Side-chain swaps in a minibinder designed against SoxY

Target, the thiosulfate oxidation carrier protein SoxY from unclassified Gammaproteobacteria: MQRRTFLGATLAAAECALLAGAGLLKPQRALAAWPAAAFNAETLDAALRALSGGAPISDSDAIVLQAPEQAADGRTVPVDVISKIPGTRSIALLSEKNPFPALSRFELTPAVSPSLSARIKMGGTGRVVALVEADGRYYSTSRRVEVAVGGC

Starting binder, 67 residues: MLVRVDPYPYPGEDSRVEFEFSLKDPDEPFTVEVFRPDGRVVRVRRRKSSDPTIRIEATGGEVRIVD

Predicted complex (target, then binder):
Amino acid sequence: MQRRTFLGATLAAAECALLAGAGLLKPQRALAAWPAAAFNAETLDAALRALSGGAPISDSDAIVLQAPEQAADGRTVPVDVISKIPGTRSIALLSEKNPFPALSRFELTPAVSPSLSARIKMGGTGRVVALVEADGRYYSTSRRVEVAVGGC
Amino acid sequence: MLVRVDPYPYPGEDSRVEFEFSLKDPDEPFTVEVFRPDGRVVRVRRRKSSDPTIRIEATGGEVRIVD
């Protein structure tokens, strides 16, 4: 009885994905890869490019990003994001002066309101960026936050 | 949901990151998946609640829903 587990069949996966039609053989999304290129990026531009896959990013006033102009403690900076962009599927937060600027990415289902609140650690005075993906397009907005005790 | 617990810029401190988001239908069961830099996926499940707000605390190596 053996279905030949087959598991070795993994090596044919690339070609099978082409032939089998994705609808019949569903890839397991639970193995979603950690997006190392984005979260290991050491500059804001590199992190944004990795998160957007190199697609253009448009500034948008439809993203409401709230953060203090001055934070007394960079170890816990409150940030609120609301996306008014229809079809928002993800919201990412970045802090320009952190050693790894990409902090988090939230992938939302239709069951979740397109908003979030977070407390982030900032490595120094700089921009906090919200990056929103909606319908395959990327939008961003940013705010400068002064951190009185940062950089350590 | 993909979340990085930032181990820097304050070495030696708890790397706690807190998030809040809201469900449109809090009566439905749901699962939050938190992807960690070490490749692990932590799944946190809430079955029912009248509170539409979900608060998640991610520290060091742990992730939990905060009631």

The site lies along target strands spanning Leu103 to Leu108 and Ser115 to Arg119, the loop between them, and a patch around Trp34 and Phe39. The binder's first and second strands pair with this surface through backbone hydrogen bonds. All structures and binding effects described here are computational predictions, not measurements. Each round alters the current lead, initially the starting binder.

Round 1. Lys24Asn is predicted to leave binding about as it is. Both residues hydrogen-bond to the backbone of target Pro110 and Ala111. Asparagine gives up packing on target Val112 and Ser113 but hydrogen-bonds to the latter, apparently an even trade. Lys24 stays.

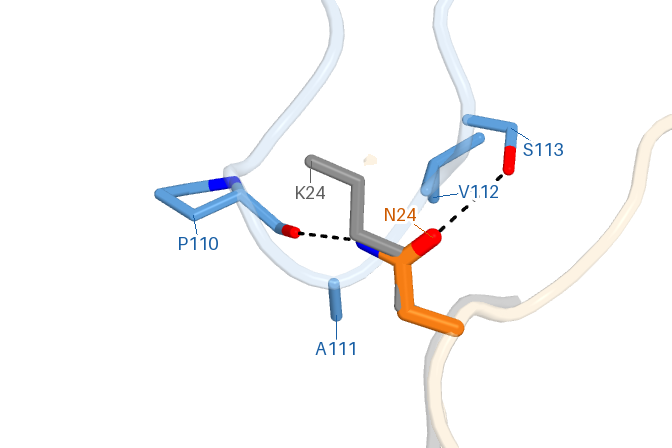
Lys24Asn beside target Pro110 to Ser113, with the old side chain gray, the new one orange and target residues blue. Each close-up shows one of several predicted models, with close polar atoms joined by dashes; a bond that most other predictions lack is treated as absent in the text.

Round 2. Phe19Trp/Leu23Ile produces essentially unaltered predicted binding. On the second strand, tryptophan keeps phenylalanine's packing on target Phe106 and Ala118, reaches Leu116 and hydrogen-bonds to Ser104. Position 23 still only grazes the target. Losses elsewhere, including binder Arg4's packing on target Trp34, may offset the larger ring. Neither swap is kept.

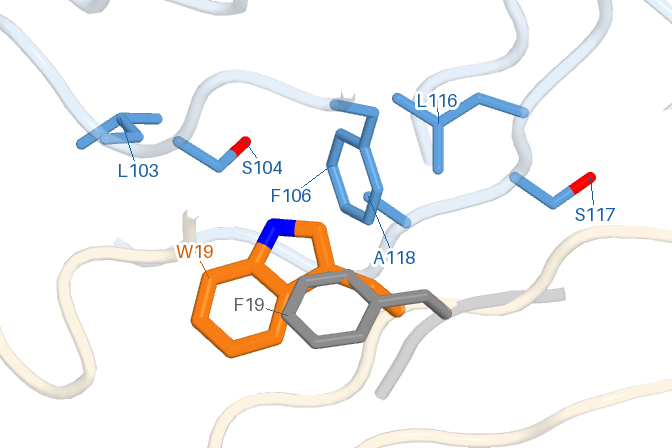
Phe19Trp with target Ser104, Phe106, Leu116 and Ala118.

Round 3. The short version for Pro9Val/Leu23Val/Arg36Met is likely no change in binding. Binder position 9 has no lasting target contact either way, valine brushes target Ala111 and Val112 as leucine does, and methionine loses only a glancing contact with target Trp34. The lead is unchanged.

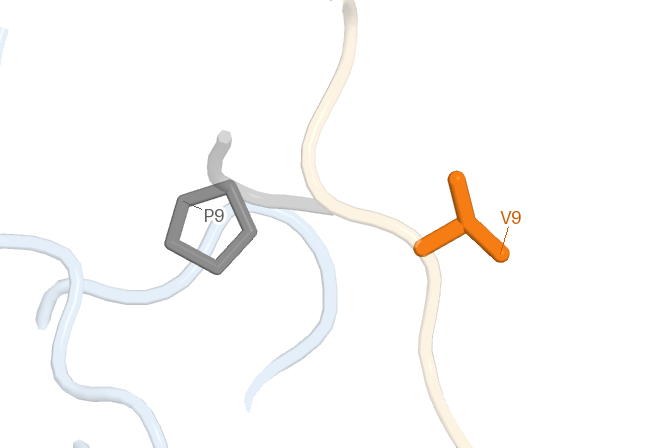
Pro9Val, with the old binder laid onto the new pose and no target residue near enough to draw.

Round 4. Introducing Leu23Glu sharply decreases predicted affinity, and the swap is dropped. Leucine only skims target Ala111 and Val112, yet with glutamate the complex cannot be modelled reliably. Since isoleucine and valine are tolerated, this loop position may need a nonpolar side chain, for either the interface or the binder's own fold.

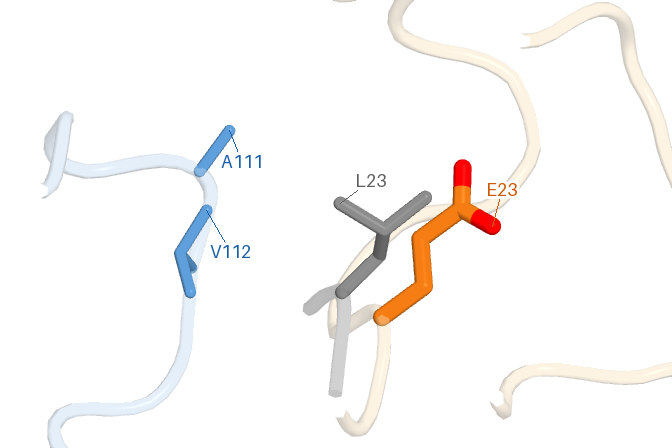
Leu23Glu laid onto the earlier pose, beside target Ala111 and Val112.

Round 5. The binder bearing Met1Arg/Phe35Pro is expected to stick about as well as the current lead. The pose shifts: residue 1 moves from target Phe106 to Thr109 and Ala111, and binder Arg4 leaves target Trp34 and Phe39 to pair with Glu107. Proline retains little of phenylalanine's contact with target Trp34. Gains and losses seem to cancel, and the lead stays.

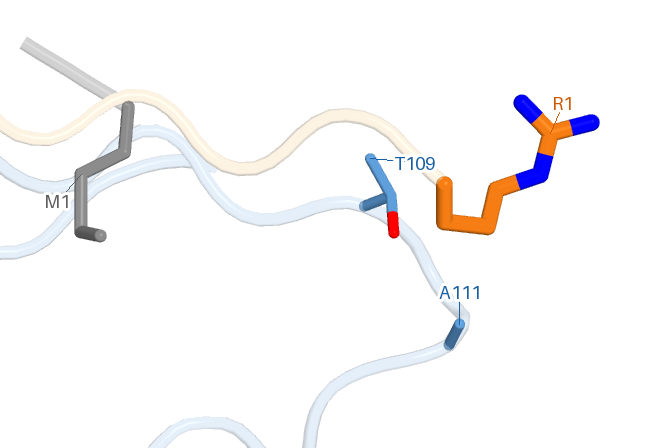
Met1Arg near target Thr109 and Ala111, with the old binder laid onto the new pose.

Round 6. Glu13Arg leaves modelled binding much as it is. A salt bridge with target Arg75 gives way to two positive charges close together. That would normally be costly, so this loop's charge pairing probably contributes little. Glu13 stays.

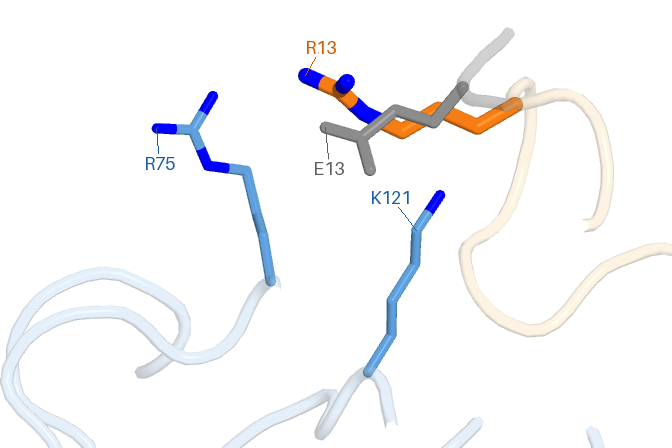
Glu13Arg near target Arg75 and Lys121, with the old binder laid onto the new pose.

Round 7. Tyr8Arg produces tighter predicted binding and becomes the current lead. Tyrosine rests on target Pro99. In a shifted pose, arginine packs on target Trp34, Phe39, Phe100 and Leu103, hydrogen-bonds to the Phe39 backbone and pairs backbones with Leu103. This is largely Arg4's role in the starting binder, suggesting that the first strand has slid along the target. Arginine plausibly fits because its long stem can lie against aromatic rings while its tip donates hydrogen bonds.

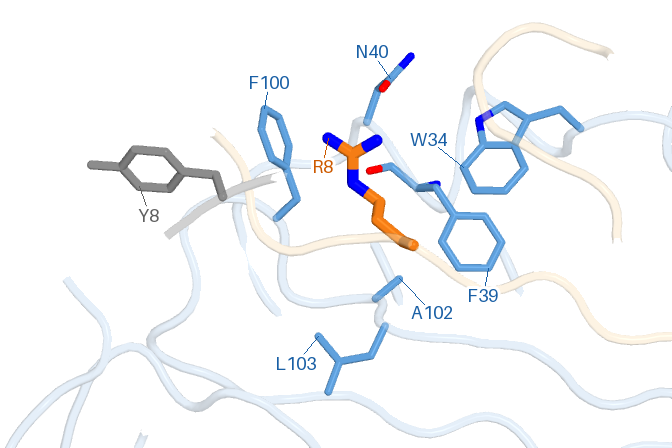
Tyr8Arg with target Trp34, Phe39, Phe100 and Leu103, the old binder laid onto the new pose.

Round 8. For Glu20Arg, the short version is likely worse binding, so Glu20 stays. The backbone pairing with target Ser117 survives and arginine adds packing there, but binder Arg8 loses its hydrogen bond to target Phe39 and its packing on Phe100. That distant loosening may be responsible, as may the added positive charge near target Arg119.

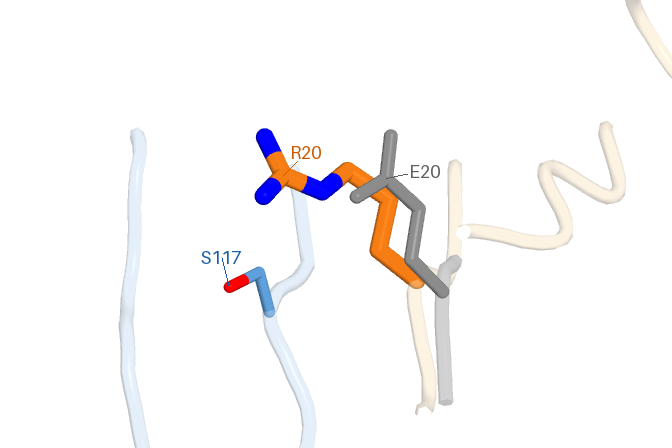
Glu20Arg beside target Ser117.

Round 9. Introducing Glu13Ser/Ser22Thr leaves predicted affinity roughly unchanged. In the current pose, binder Glu13 forms a salt bridge with target Lys121; serine keeps only the packing, while binder Arg16 gains a backbone hydrogen bond there. Threonine preserves the pairing with target Ser113. The charge at position 13 again looks dispensable, and neither swap is kept.

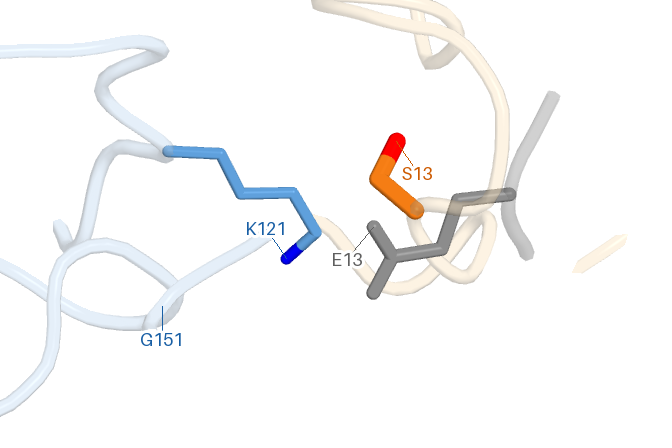
Glu13Ser near target Lys121 and Gly151.

Round 10. With Tyr10Leu, the binder is expected to stick less well than the current lead. The tyrosine, in a loop, spans target Pro99, Lys121, Gly123 and Gly151. Leucine picks up Met122 but loses Pro99 and Gly151, suggesting that a broad, flat ring covers this surface better than a shorter, branched chain. Tyr10 stays.

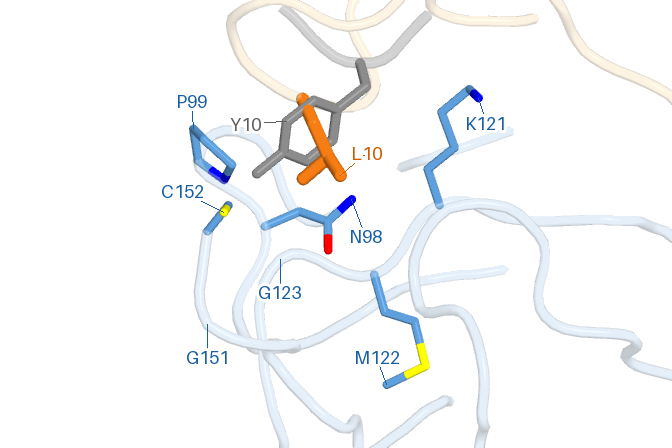
Tyr10Leu with target Pro99, Lys121, Met122, Gly123 and Gly151.

Round 11. Asp6Tyr/Pro9Gln/Val42Leu is predicted to strengthen binding, and all three swaps carry forward. On the first strand, Asp6 forms a salt bridge with target Arg105 but sits near the like-charged Glu107. Tyrosine keeps the backbone pairing with Arg105, hydrogen-bonds to Glu107 and extends the packing from Phe39 to Trp34, Pro35, Arg105 and Glu107. Binder Arg8 also gains a hydrogen bond to the target Ala102 backbone. Positions 9 and 42 make no persistent target contact, so better packing and relieved repulsion at position 6 are a plausible explanation, though the swaps are not separated.

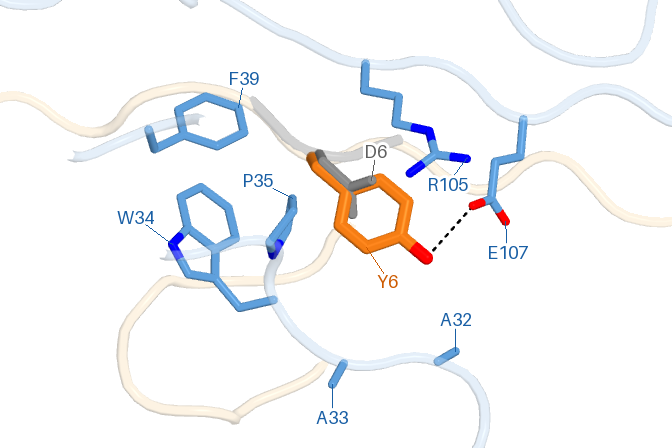
Asp6Tyr among target Trp34, Pro35, Phe39, Arg105 and Glu107.

Round 12. Tyr6His yields about the same computed binding. Histidine still packs on target Trp34 and Phe39, but loses the other side-chain contacts and pairs backbones with Leu103 instead of Arg105. Binder Glu13 regains its salt bridge with target Lys121. A smaller ring appears able to serve here, with some rearrangement. Tyr6 stays.

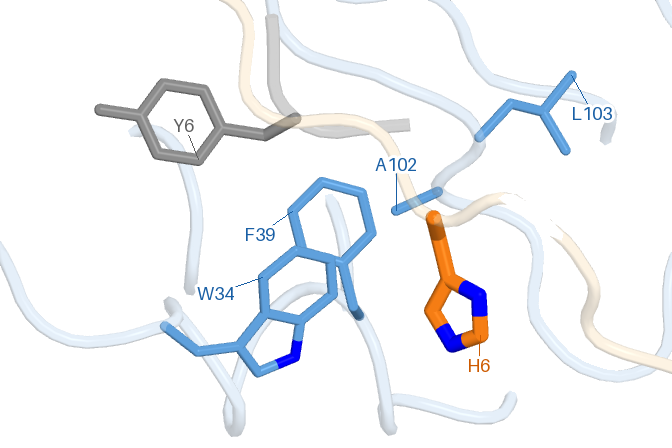
Tyr6His near target Trp34, Phe39 and Leu103, with the old binder laid onto the new pose.

Round 13. Phe35Val likely means better binding, and it joins the lead. On the third strand, phenylalanine packs on target Ala32, whereas valine only grazes Ala32 and Trp34. The contacts do not explain the gain; valine's preference for strands or its smaller bulk might.

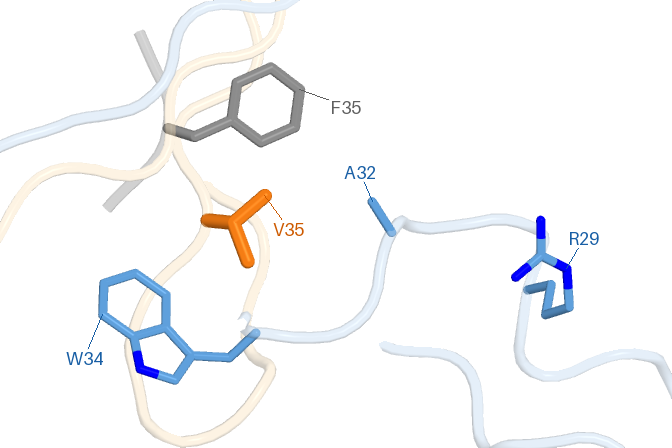
Phe35Val near target Arg29, Ala32 and Trp34.

Round 14. Introducing Arg8Pro/Ser22Asn/Val63Ala greatly decreases predicted affinity, and the set is dropped. Proline has neither arginine's reach nor a backbone NH, and position 8 loses its hydrogen bonds to target Phe39, Ala102 and Leu103 along with nearly all its packing. Asn22 still pairs with target Ser113, and position 63 lies off the interface. Proline is the most evident suspect, but the other swaps may contribute.

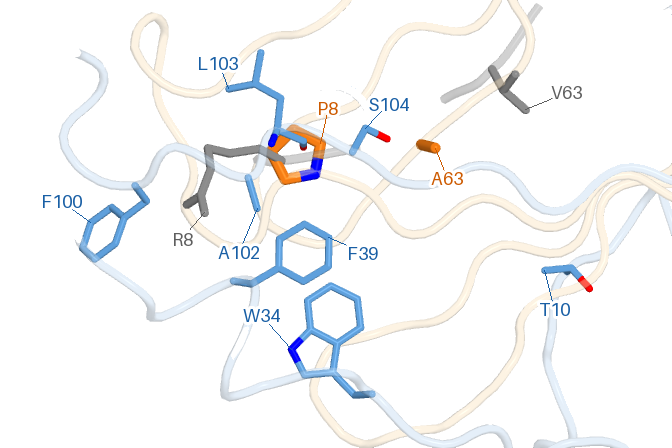
Arg8Pro and Val63Ala, with target residues including Trp34, Phe39, Phe100, Ala102 and Leu103.

Round 15. The binder bearing Ser22Asn alone is expected to stick less well than the current lead, so Ser22 stays. Asparagine keeps the backbone pairing with target Ser113 and adds a hydrogen bond to Ser115, leaving the decline unexplained by the contacts. The loss is smaller than in round 14, implying that the other swaps there add a cost.

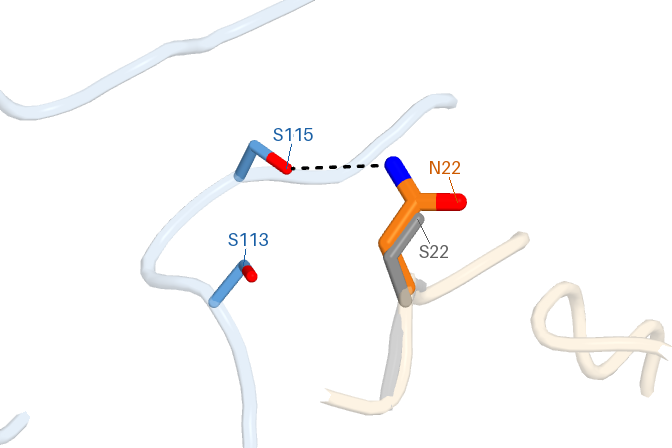
Ser22Asn beside target Ser113 and Ser115.

Round 16. Met1Ala/Arg45Glu strengthens modelled binding and gives a new lead. Methionine packs on target Ala111 and Val112, which alanine scarcely reaches, and position 45 stays clear of the target. Binder Leu2 gains backbone hydrogen bonds with target Thr109, and binder Val3 packs on target Leu108. These contacts also appear in round 15, so they cannot by themselves explain the gain, and neither swap can be credited alone.

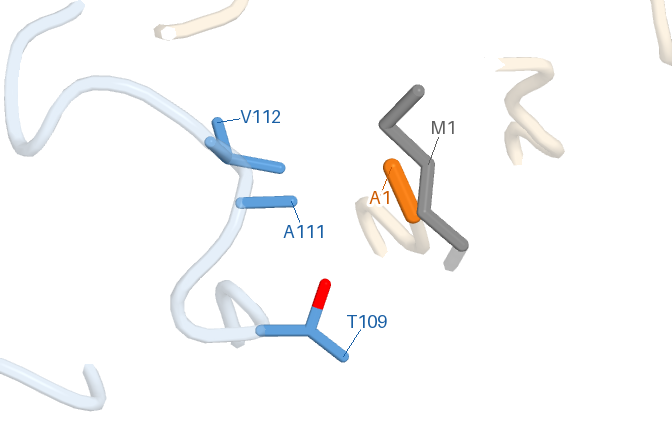
Met1Ala near target Thr109, Ala111 and Val112.

Round 17. Ser49Gly produces weaker predicted binding and is not kept. Neither residue has a stable target contact, and the interface even gains contacts elsewhere. The cause is unclear, although glycine could make this binder loop more flexible.

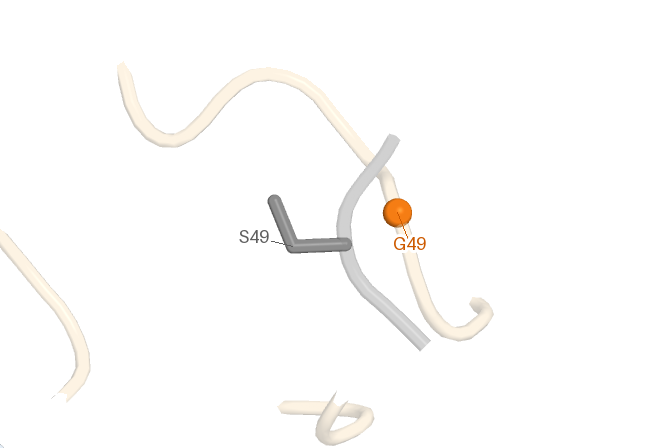
Ser49Gly, with no target residue near enough to draw.

Round 18. The short version for Arg4His is likely much worse binding, and Arg4 stays. Histidine keeps the first strand's backbone pairing with target Glu107 and packs on Leu31, but the salt bridge to Glu107 disappears. Binder Arg8 also loses its hydrogen bond to target Ala102. Shorter and mostly uncharged, histidine probably cannot replace arginine's charge pairing.

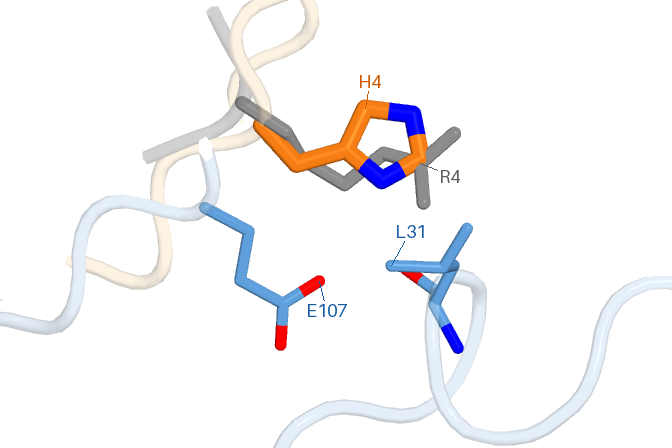
Arg4His with target Leu31 and Glu107.

The best design is the lead from round 16, carrying Met1Ala/Asp6Tyr/Tyr8Arg/Pro9Gln/Phe35Val/Val42Leu/Arg45Glu. It is predicted to bind far better than the starting binder, with a confidently modelled interface.

Final binder: ALVRVYPRQYPGEDSRVEFEFSLKDPDEPFTVEVVRPDGRVLRVERRKSSDPTIRIEATGGEVRIVD

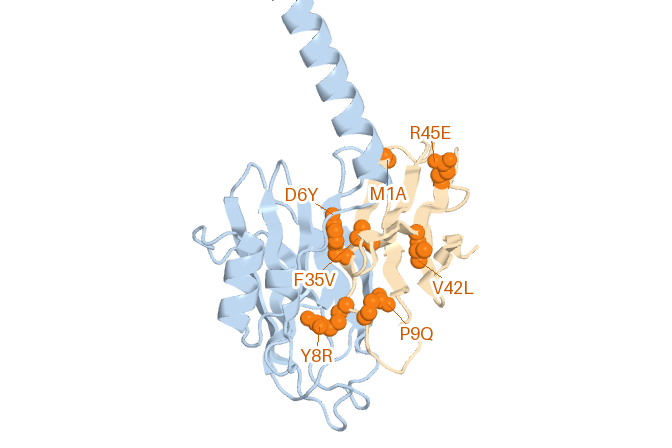
The final complex, with the target pale blue, the binder pale orange and side chains that differ from the start as orange spheres.

Against SoxY, the predictions favor backbone pairing along both target stretches: binder residues 2, 4, 6 and 8 with target Thr109, Glu107, Arg105 and Leu103, and binder residues 18, 20, 22 and 24 with target Arg119, Ser117, Ser113 and Ala111. Among binder side chains, they favor arginine at 4 to meet target Glu107, a tyrosine or histidine ring at 6 against target Trp34 and Phe39, and arginine at 8 beside target Phe39 and Phe100. They also favor tyrosine over leucine at 10, a nonpolar residue at 23 and valine over phenylalanine at 35. Both aromatics modelled at 19 pack on target Phe106 and Ala118, while the charge at 13 seems to matter little.

The predictions argue most strongly against glutamate at binder position 23, histidine at 4 and, less certainly, proline at 8. Arginine at 20, asparagine at 22 and glycine at 49 are also disfavored, even though each comes with new contacts.